# Shaping a nanobody against a YecA family protein

This site on a YecA family protein from Betaproteobacteria mixes greasy side chains with acidic and basic ones, across helices and loops. A binder has to cover the nonpolar surface without burying charges that have no partner.

Target sequence: MTERTAERALDEPLTDAELDELETFLASDAVPQDCMDLEMLDGYLCAIVSGPAVIQPSEWLPGVWSEGGRAATPAYGSSEQAQRVMGLMLRHIVGLQRTLEESPTRFKPLLYMADERAKGEKAPAEATAWCEGYMAGVKLRDDDWQPLYESREARDWMFPLEALAFGDQDPEFAEWIDDKEKRASLVDELALAAVLIYRYWHDRRRAGAARERGSRRGPSDSGRKTRERLH

Starting nanobody: QWQLVESGGGLVQAGGSLRLSCTASGFTLRNYAMGWYRQTAGNEREWVAFIGRSGKTLYADSVKGRFTISRDNAKNTVYLQMNSLKPEDTAVYYCAAQDPGRYYADLYWGQGTPVTVSS

Co-folded model of the target and the binder:
Amino acid sequence: MTERTAERALDEPLTDAELDELETFLASDAVPQDCMDLEMLDGYLCAIVSGPAVIQPSEWLPGVWSEGGRAATPAYGSSEQAQRVMGLMLRHIVGLQRTLEESPTRFKPLLYMADERAKGEKAPAEATAWCEGYMAGVKLRDDDWQPLYESREARDWMFPLEALAFGDQDPEFAEWIDDKEKRASLVDELALAAVLIYRYWHDRRRAGAARERGSRRGPSDSGRKTRERLH
Amino acid sequence: QWQLVESGGGLVQAGGSLRLSCTASGFTLRNYAMGWYRQTAGNEREWVAFIGRSGKTLYADSVKGRFTISRDNAKNTVYLQMNSLKPEDTAVYYCAAQDPGRYYADLYWGQGTPVTVSS
């Protein structure tokens, strides 16, 4: 199958071959040293589409290339390659949002398997990079995420993400991460956790939009209530 | 070889209850996340309820509080308990096993069982 790159609609999810292409680019010599791999990128973009605020590509893209500093940019071989890679990432984030919204039971995190050479068998996914990416996405708007942490039910959805991302930094997480079966249970929960968090913010965006349309109190920022339909 | 067989559908009055069952043969259900879907005439199949390998569940808003998905791995079976049924719940109900592909999950479908809720 030859992907019609110039004709493919932005809202069509990436094919397996296109995901392989993006993965290869992110692992190439063209990218900065601290560039996210595909697993980390998938978690990062998942948090970005799920969260309470719209985050534009100009804001999230630097985090792909550099983990905490000012971005270097890839050494693209041509402007055509730069346009292709950007198109793949933009289609991926749109595809994630579409899946989480329309077909949540099909959503799965893109997880690398553990190195199987030492065991001789396929090892379970460890998901550390995915969850680190997700938490990096949360950090772009961490103050806006605070209502989720104040909800007892929704806070429990964050636990697998935080434990797998930060497991070596907190004794409570270490208990879960050091036990192979407990770790595997956290990994099994990631897909549903991500879907539930997406729906939490979708519901909050819809409720906020309805309140702004009904509010005429002077302190509210009425300029913000344009066609902005929050989920 | 691999087969999912739904049962328990039928005609029921509004406000009534049904329990759907889905039994797997040729593979072990424990290894898969499982879901129930439904399809009305002229529409695409819509997701209704989902249960992960760990037992965590997810429900569509239209059925939350009325439907309960559960699994019995020893019987290789997943269930959908449907309470407080409404005429809008009339559909063919399908069981599906989620087959984890490399990048996207694929669904392996059963044959379907019709449910009619009369007013």

Every structure and binding outcome here is computed rather than measured. Numbering runs sequentially along each chain, not by an antibody scheme.

At the start, the binder's CDR2 loop and nearby framework meet target P104, T105, L192 and R199, while CDR3 reaches target L19, R106 and L110. Each round alters the current lead, the best design so far, and is judged against it.

1. Problem: Binder Y103, in CDR3, rests against target D16, L19, D20 and L110 and hydrogen-bonds to D20 and E23. Is Y103H predicted to strengthen or weaken binding? Solution: It is predicted to weaken it, and the starting design stays. The variant has no reliable placement on the target. Perhaps the smaller, more polar ring covers the leucines less well.

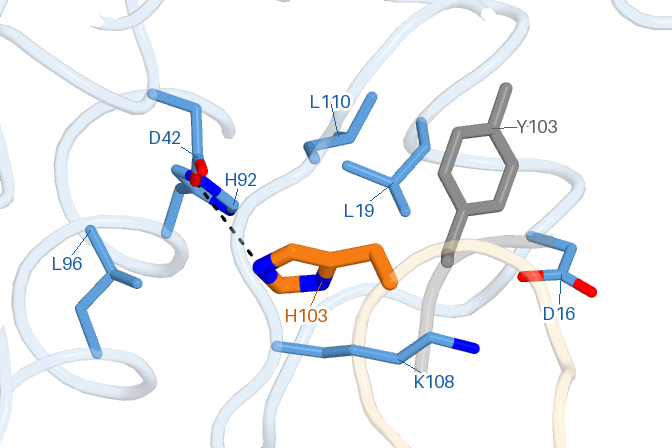
Y103H, with the old side chain gray, the new one orange, and target residues including D16, L19 and L110 blue. Each close-up shows one of several predicted models, with close polar atoms joined by dashes; the description keeps to bonds found in a majority of the models.

2. Problem: Binder K56, in CDR2, lies against target E189 and L192. Does K56R affect binding? Solution: It seems to: predicted binding improves, and K56R is kept. R56 forms a salt bridge with target E189 and touches both L192 and L196. Arginine's longer reach and broad charged tip probably let it serve the acid and the leucines together.

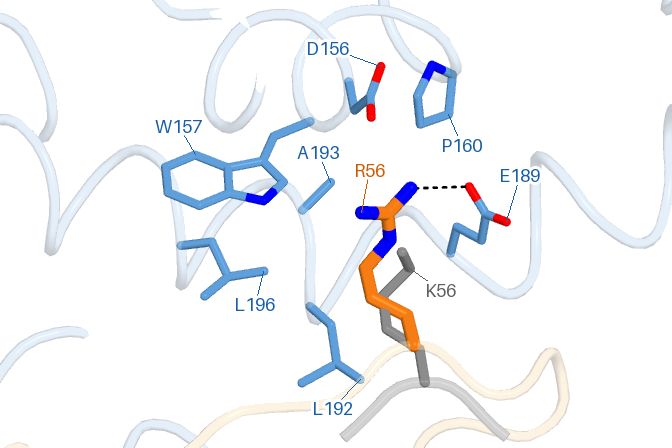
K56R beside target D156, E189, L192 and L196.

3. Problem: Binder S54, in CDR2, only grazes target E189. If the current lead acquires S54K, which way does binding move? Solution: Sharply downward, the prediction says, so serine stays. No dependable complex emerges. Although lysine could in principle pair with the acid, this position may have little room for a long side chain.

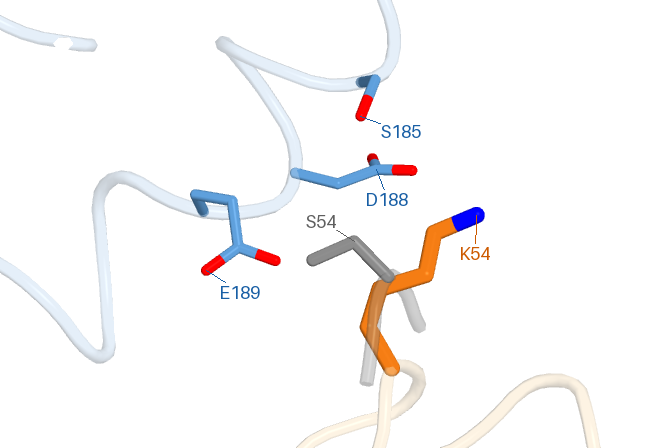
S54K near target S185, D188 and E189.

4. Problem: Binder Q98, in CDR3, hydrogen-bonds to the backbone of target T105. Would Q98E be a step backward? Solution: Yes, predicted binding worsens greatly, and the change is dropped. E98 forms a salt bridge with target K108, but the binder shifts: its W47 loses target T105 and R199, and its R56 loses target L196. Glutamate cannot donate a hydrogen bond as glutamine does, and that bond may help seat the binder.

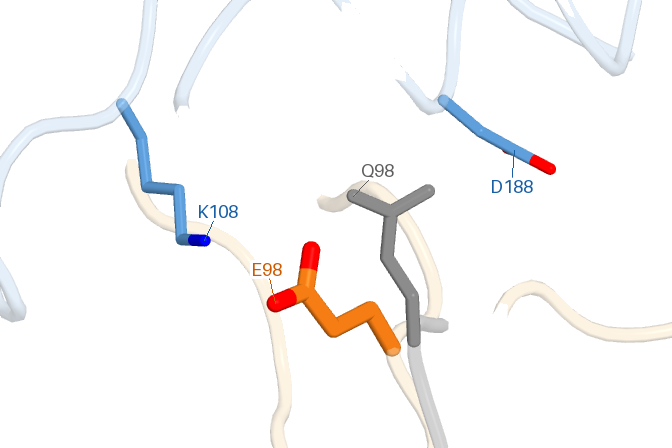
Q98E near target K108 and D188, with the old binder overlaid on the new pose.

5. Problem: Binder G101, in CDR3, brushes target K108. True or false: G101N would cost some binding. Solution: True, much of the predicted binding is lost, and the current lead stands. The variant cannot be placed with confidence, so there are no contacts to explain the loss.

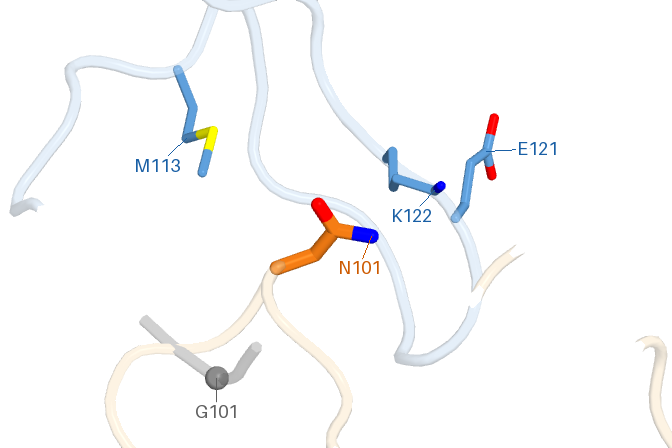
G101N overlaid on the earlier pose, near target M113, E121 and K122.

6. Problem: Binder S54 sits at the fringe of target E189. Is S54H predicted to strengthen or weaken binding? Solution: It is predicted to weaken it greatly, and is discarded. The bound arrangement is uncertain, as with lysine. Two chemically different, larger replacements faring alike suggests that serine's small size matters.

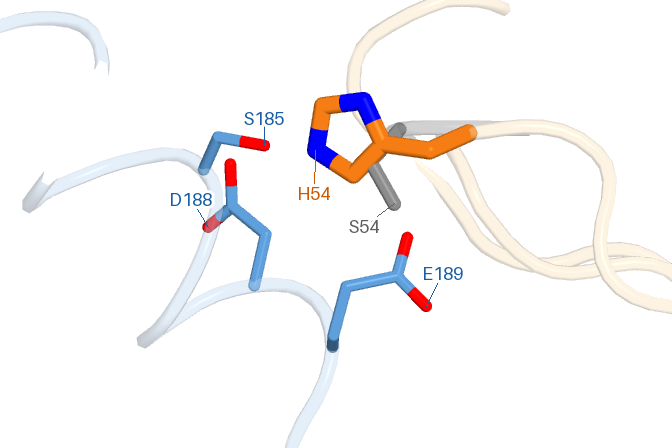
S54H near target S185, D188 and E189.

7. Problem: Binder Y59, in CDR2, hydrogen-bonds through its backbone to target R199. Does Y59T affect binding? Solution: It doesn't appear to: predicted binding is about level, and the current lead keeps Y59. T59 makes the same bond, though binder Y104 loses a contact with target P13. A bond made by the backbone probably depends little on this side chain.

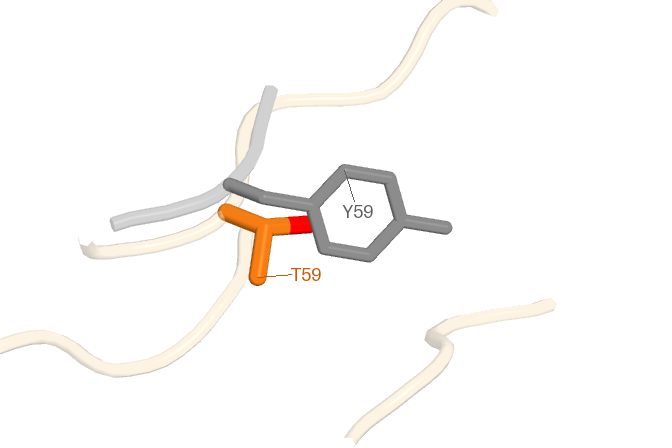
Y59T, with no target residue close enough to draw.

8. Problem: Binder A33, in CDR1, has no steady contact with the target. If the current lead acquires A33D, which way does binding move? Solution: Upward, by prediction, and A33D joins K56R. D33 just reaches target K108, binder R53 also comes near that lysine, and binder Y104 loses target P13. The acid may ease the crowding of positive charges, though so light a contact is thin evidence.

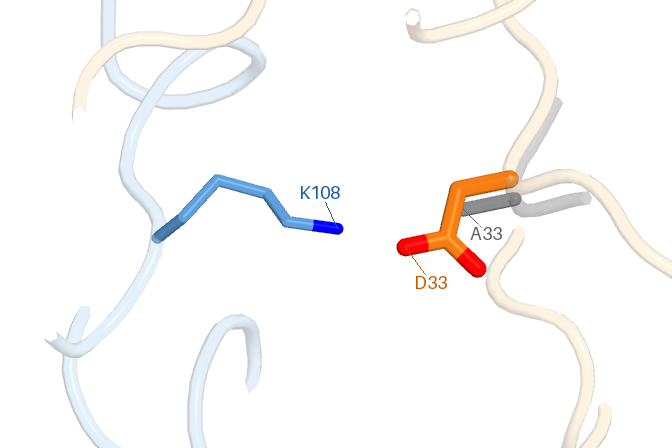
A33D beside target K108.

9. Problem: Binder Y103 now lies against target L19 and L110. Would Y103R be a step backward? Solution: Yes, predicted binding worsens, so tyrosine stays. R103 forms a salt bridge with target D42, touches F107 and L110, and hydrogen-bonds to the backbone of K108, but leaves L19. The new polar contacts apparently do not make up for an aromatic ring against the leucines.

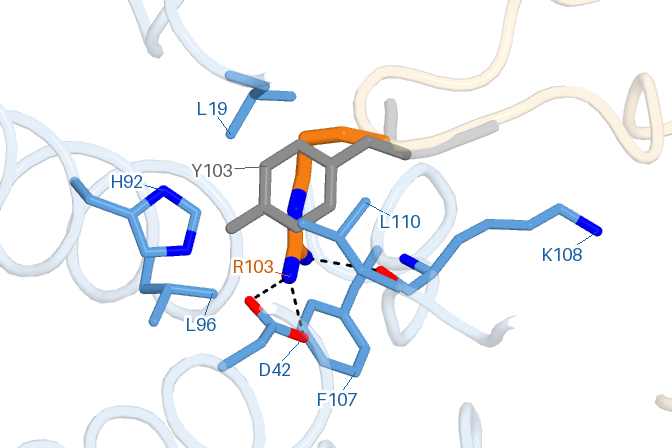
Y103R among target L19, D42, F107, K108 and L110.

10. Problem: True or false: Y103K, replacing that same binder ring against target L19 and L110, would cost some binding. Solution: True, predicted binding falls, and the change is set aside. K103 merely skims target R106, K108 and L110, while binder Y104 and A105 lose packing and hydrogen bonds, respectively, with R106. Histidine, arginine and lysine all trail tyrosine, suggesting that this patch prefers a large, uncharged ring.

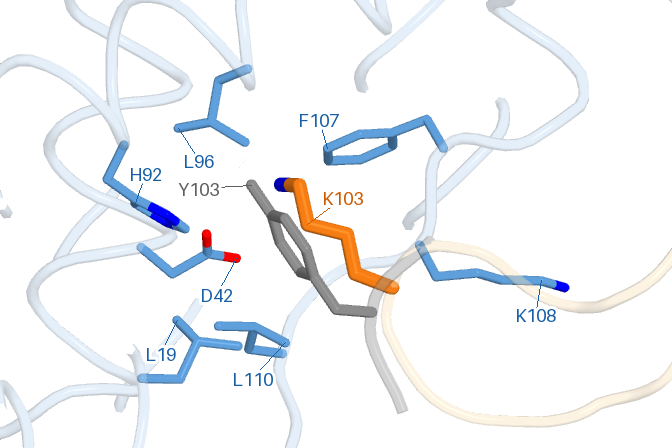
Y103K among target L19, D42, K108 and L110.

11. Problem: Binder D33 grazes target K108, and binder Y59 bonds through its backbone to target R199. Binder Y103 covers target L19 and L110, while binder Y104 leans on target T99 and R106, hydrogen-bonding to the latter. Is D33I+Y59R+Y103K+Y104H predicted to strengthen or weaken binding? Solution: It is predicted to weaken it greatly, and none of the changes is kept. No trustworthy placement emerges. Y103K is unfavorable alone and may contribute, but the loss cannot be divided among the four.

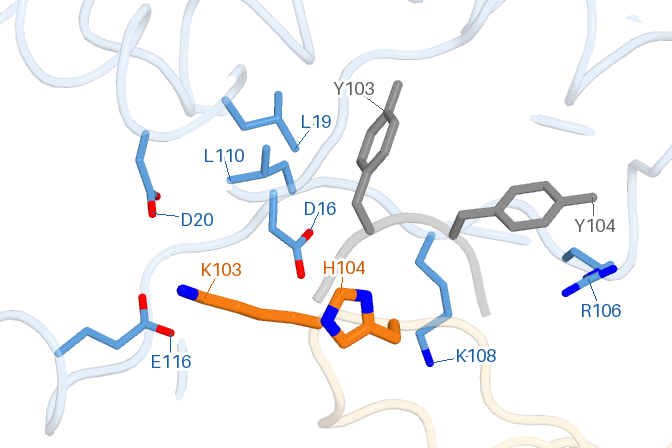
Y103K+Y104H overlaid on the earlier pose, near target D16, L19, R106 and L110.

12. Problem: Binder R56 now forms salt bridges with target D156 and E189 and lies along L192 and L196. Does R56S affect binding? Solution: It seems to: predicted binding weakens severely, so arginine stays. S56 hardly reaches target L192. Binder W47 and Y59 lose target R199, and binder A105 loses a backbone hydrogen bond with target R106. With arginine ahead of both lysine and serine, reach and positive charge probably both count.

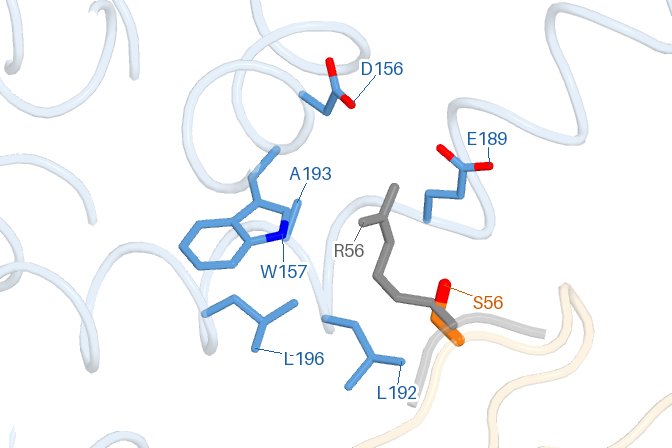
R56S beside target D156, E189, L192 and L196.

13. Problem: Binder Q98 still hydrogen-bonds to the backbone of target T105. If the current lead acquires Q98G, which way does binding move? Solution: Far downward, by prediction, and glutamine is retained. The variant finds no convincing bound position. Glycine and glutamate both lack the side-chain amide, which supports the idea that this group anchors the binder.

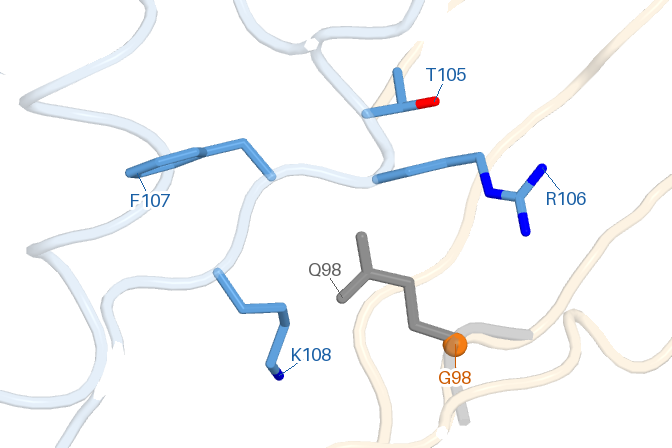
Q98G overlaid on the earlier pose, near target T105, R106, F107 and K108.

14. Problem: Binder G52, in CDR2, lightly touches target L192, and binder G101 brushes target K108. Binder Y104 rests on target T99 and R106 and hydrogen-bonds to R106, which binder L107 also touches. Would G52Y+G101N+Y104R+L107I be a step backward? Solution: No, it is a large predicted step forward, and all four are kept. Binder Y52 covers target L192, and binder R104 forms a salt bridge with target D16 and a hydrogen bond to the backbone of L14. Binder I107 stays against target R106, while binder N101 has no steady contact. The pose shifts, so that target K108 gains a salt bridge with binder D33 and packing from binder Y103, and is no longer close to binder R53. Binder Q98 adds a hydrogen bond to target R106, while binder W47 and F50 lose target R199 and L192, respectively. Better charge pairing and the new ring may explain the gain, but no single change can be credited. G101N, so costly alone, is apparently tolerable in this setting.

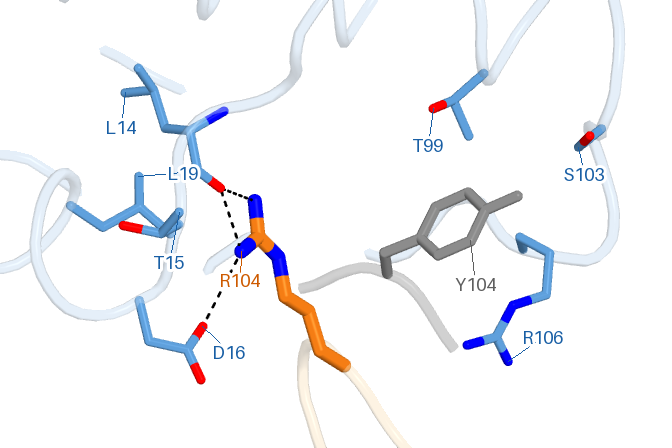
Y104R beside target L14, D16, L19, T99 and R106.

The best design overall carries A33D+G52Y+K56R+G101N+Y104R+L107I. It is predicted to bind far better than the start, with a confidently modelled interface.

Final nanobody: QWQLVESGGGLVQAGGSLRLSCTASGFTLRNYDMGWYRQTAGNEREWVAFIYRSGRTLYADSVKGRFTISRDNAKNTVYLQMNSLKPEDTAVYYCAAQDPNRYRADIYWGQGTPVTVSS

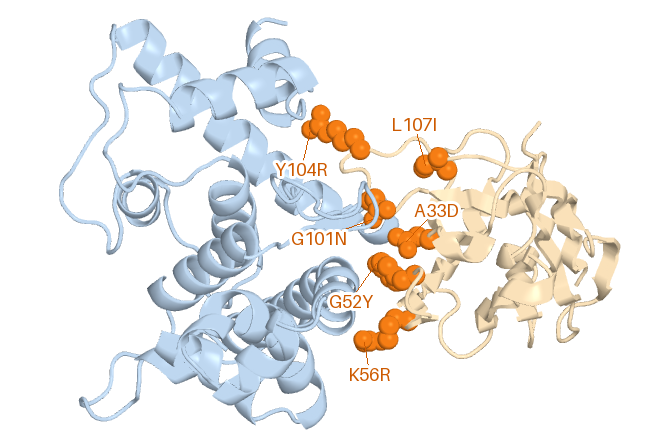
The final complex, with the target pale blue, the binder pale orange, and side chains that differ from the start as orange spheres.

What does this target want? The predictions favor nonpolar cover for its greasy patches: binder Y103 on target L19 and L110, and binder W47, Y52 and L58 across target P104, L192 and V195. They favor a neutral amide at binder position 98 for the backbone of target T105, a residue also held by binder Y37 and F50. They also favor complementary charges, with arginine at binder position 56 facing target E189 and aspartate at binder position 33 facing target K108. Binder R53, D61 and R104 pair with target D188, R199 and D16, respectively, though these pairs, like binder Y52, are not tested singly.

On the binder, the predictions argue against enlarging S54, shortening R56, removing the amide of Q98, making G101N alone, or trading Y103 for histidine or a basic residue. They also caution against accepting a new salt bridge without checking which contacts it displaces.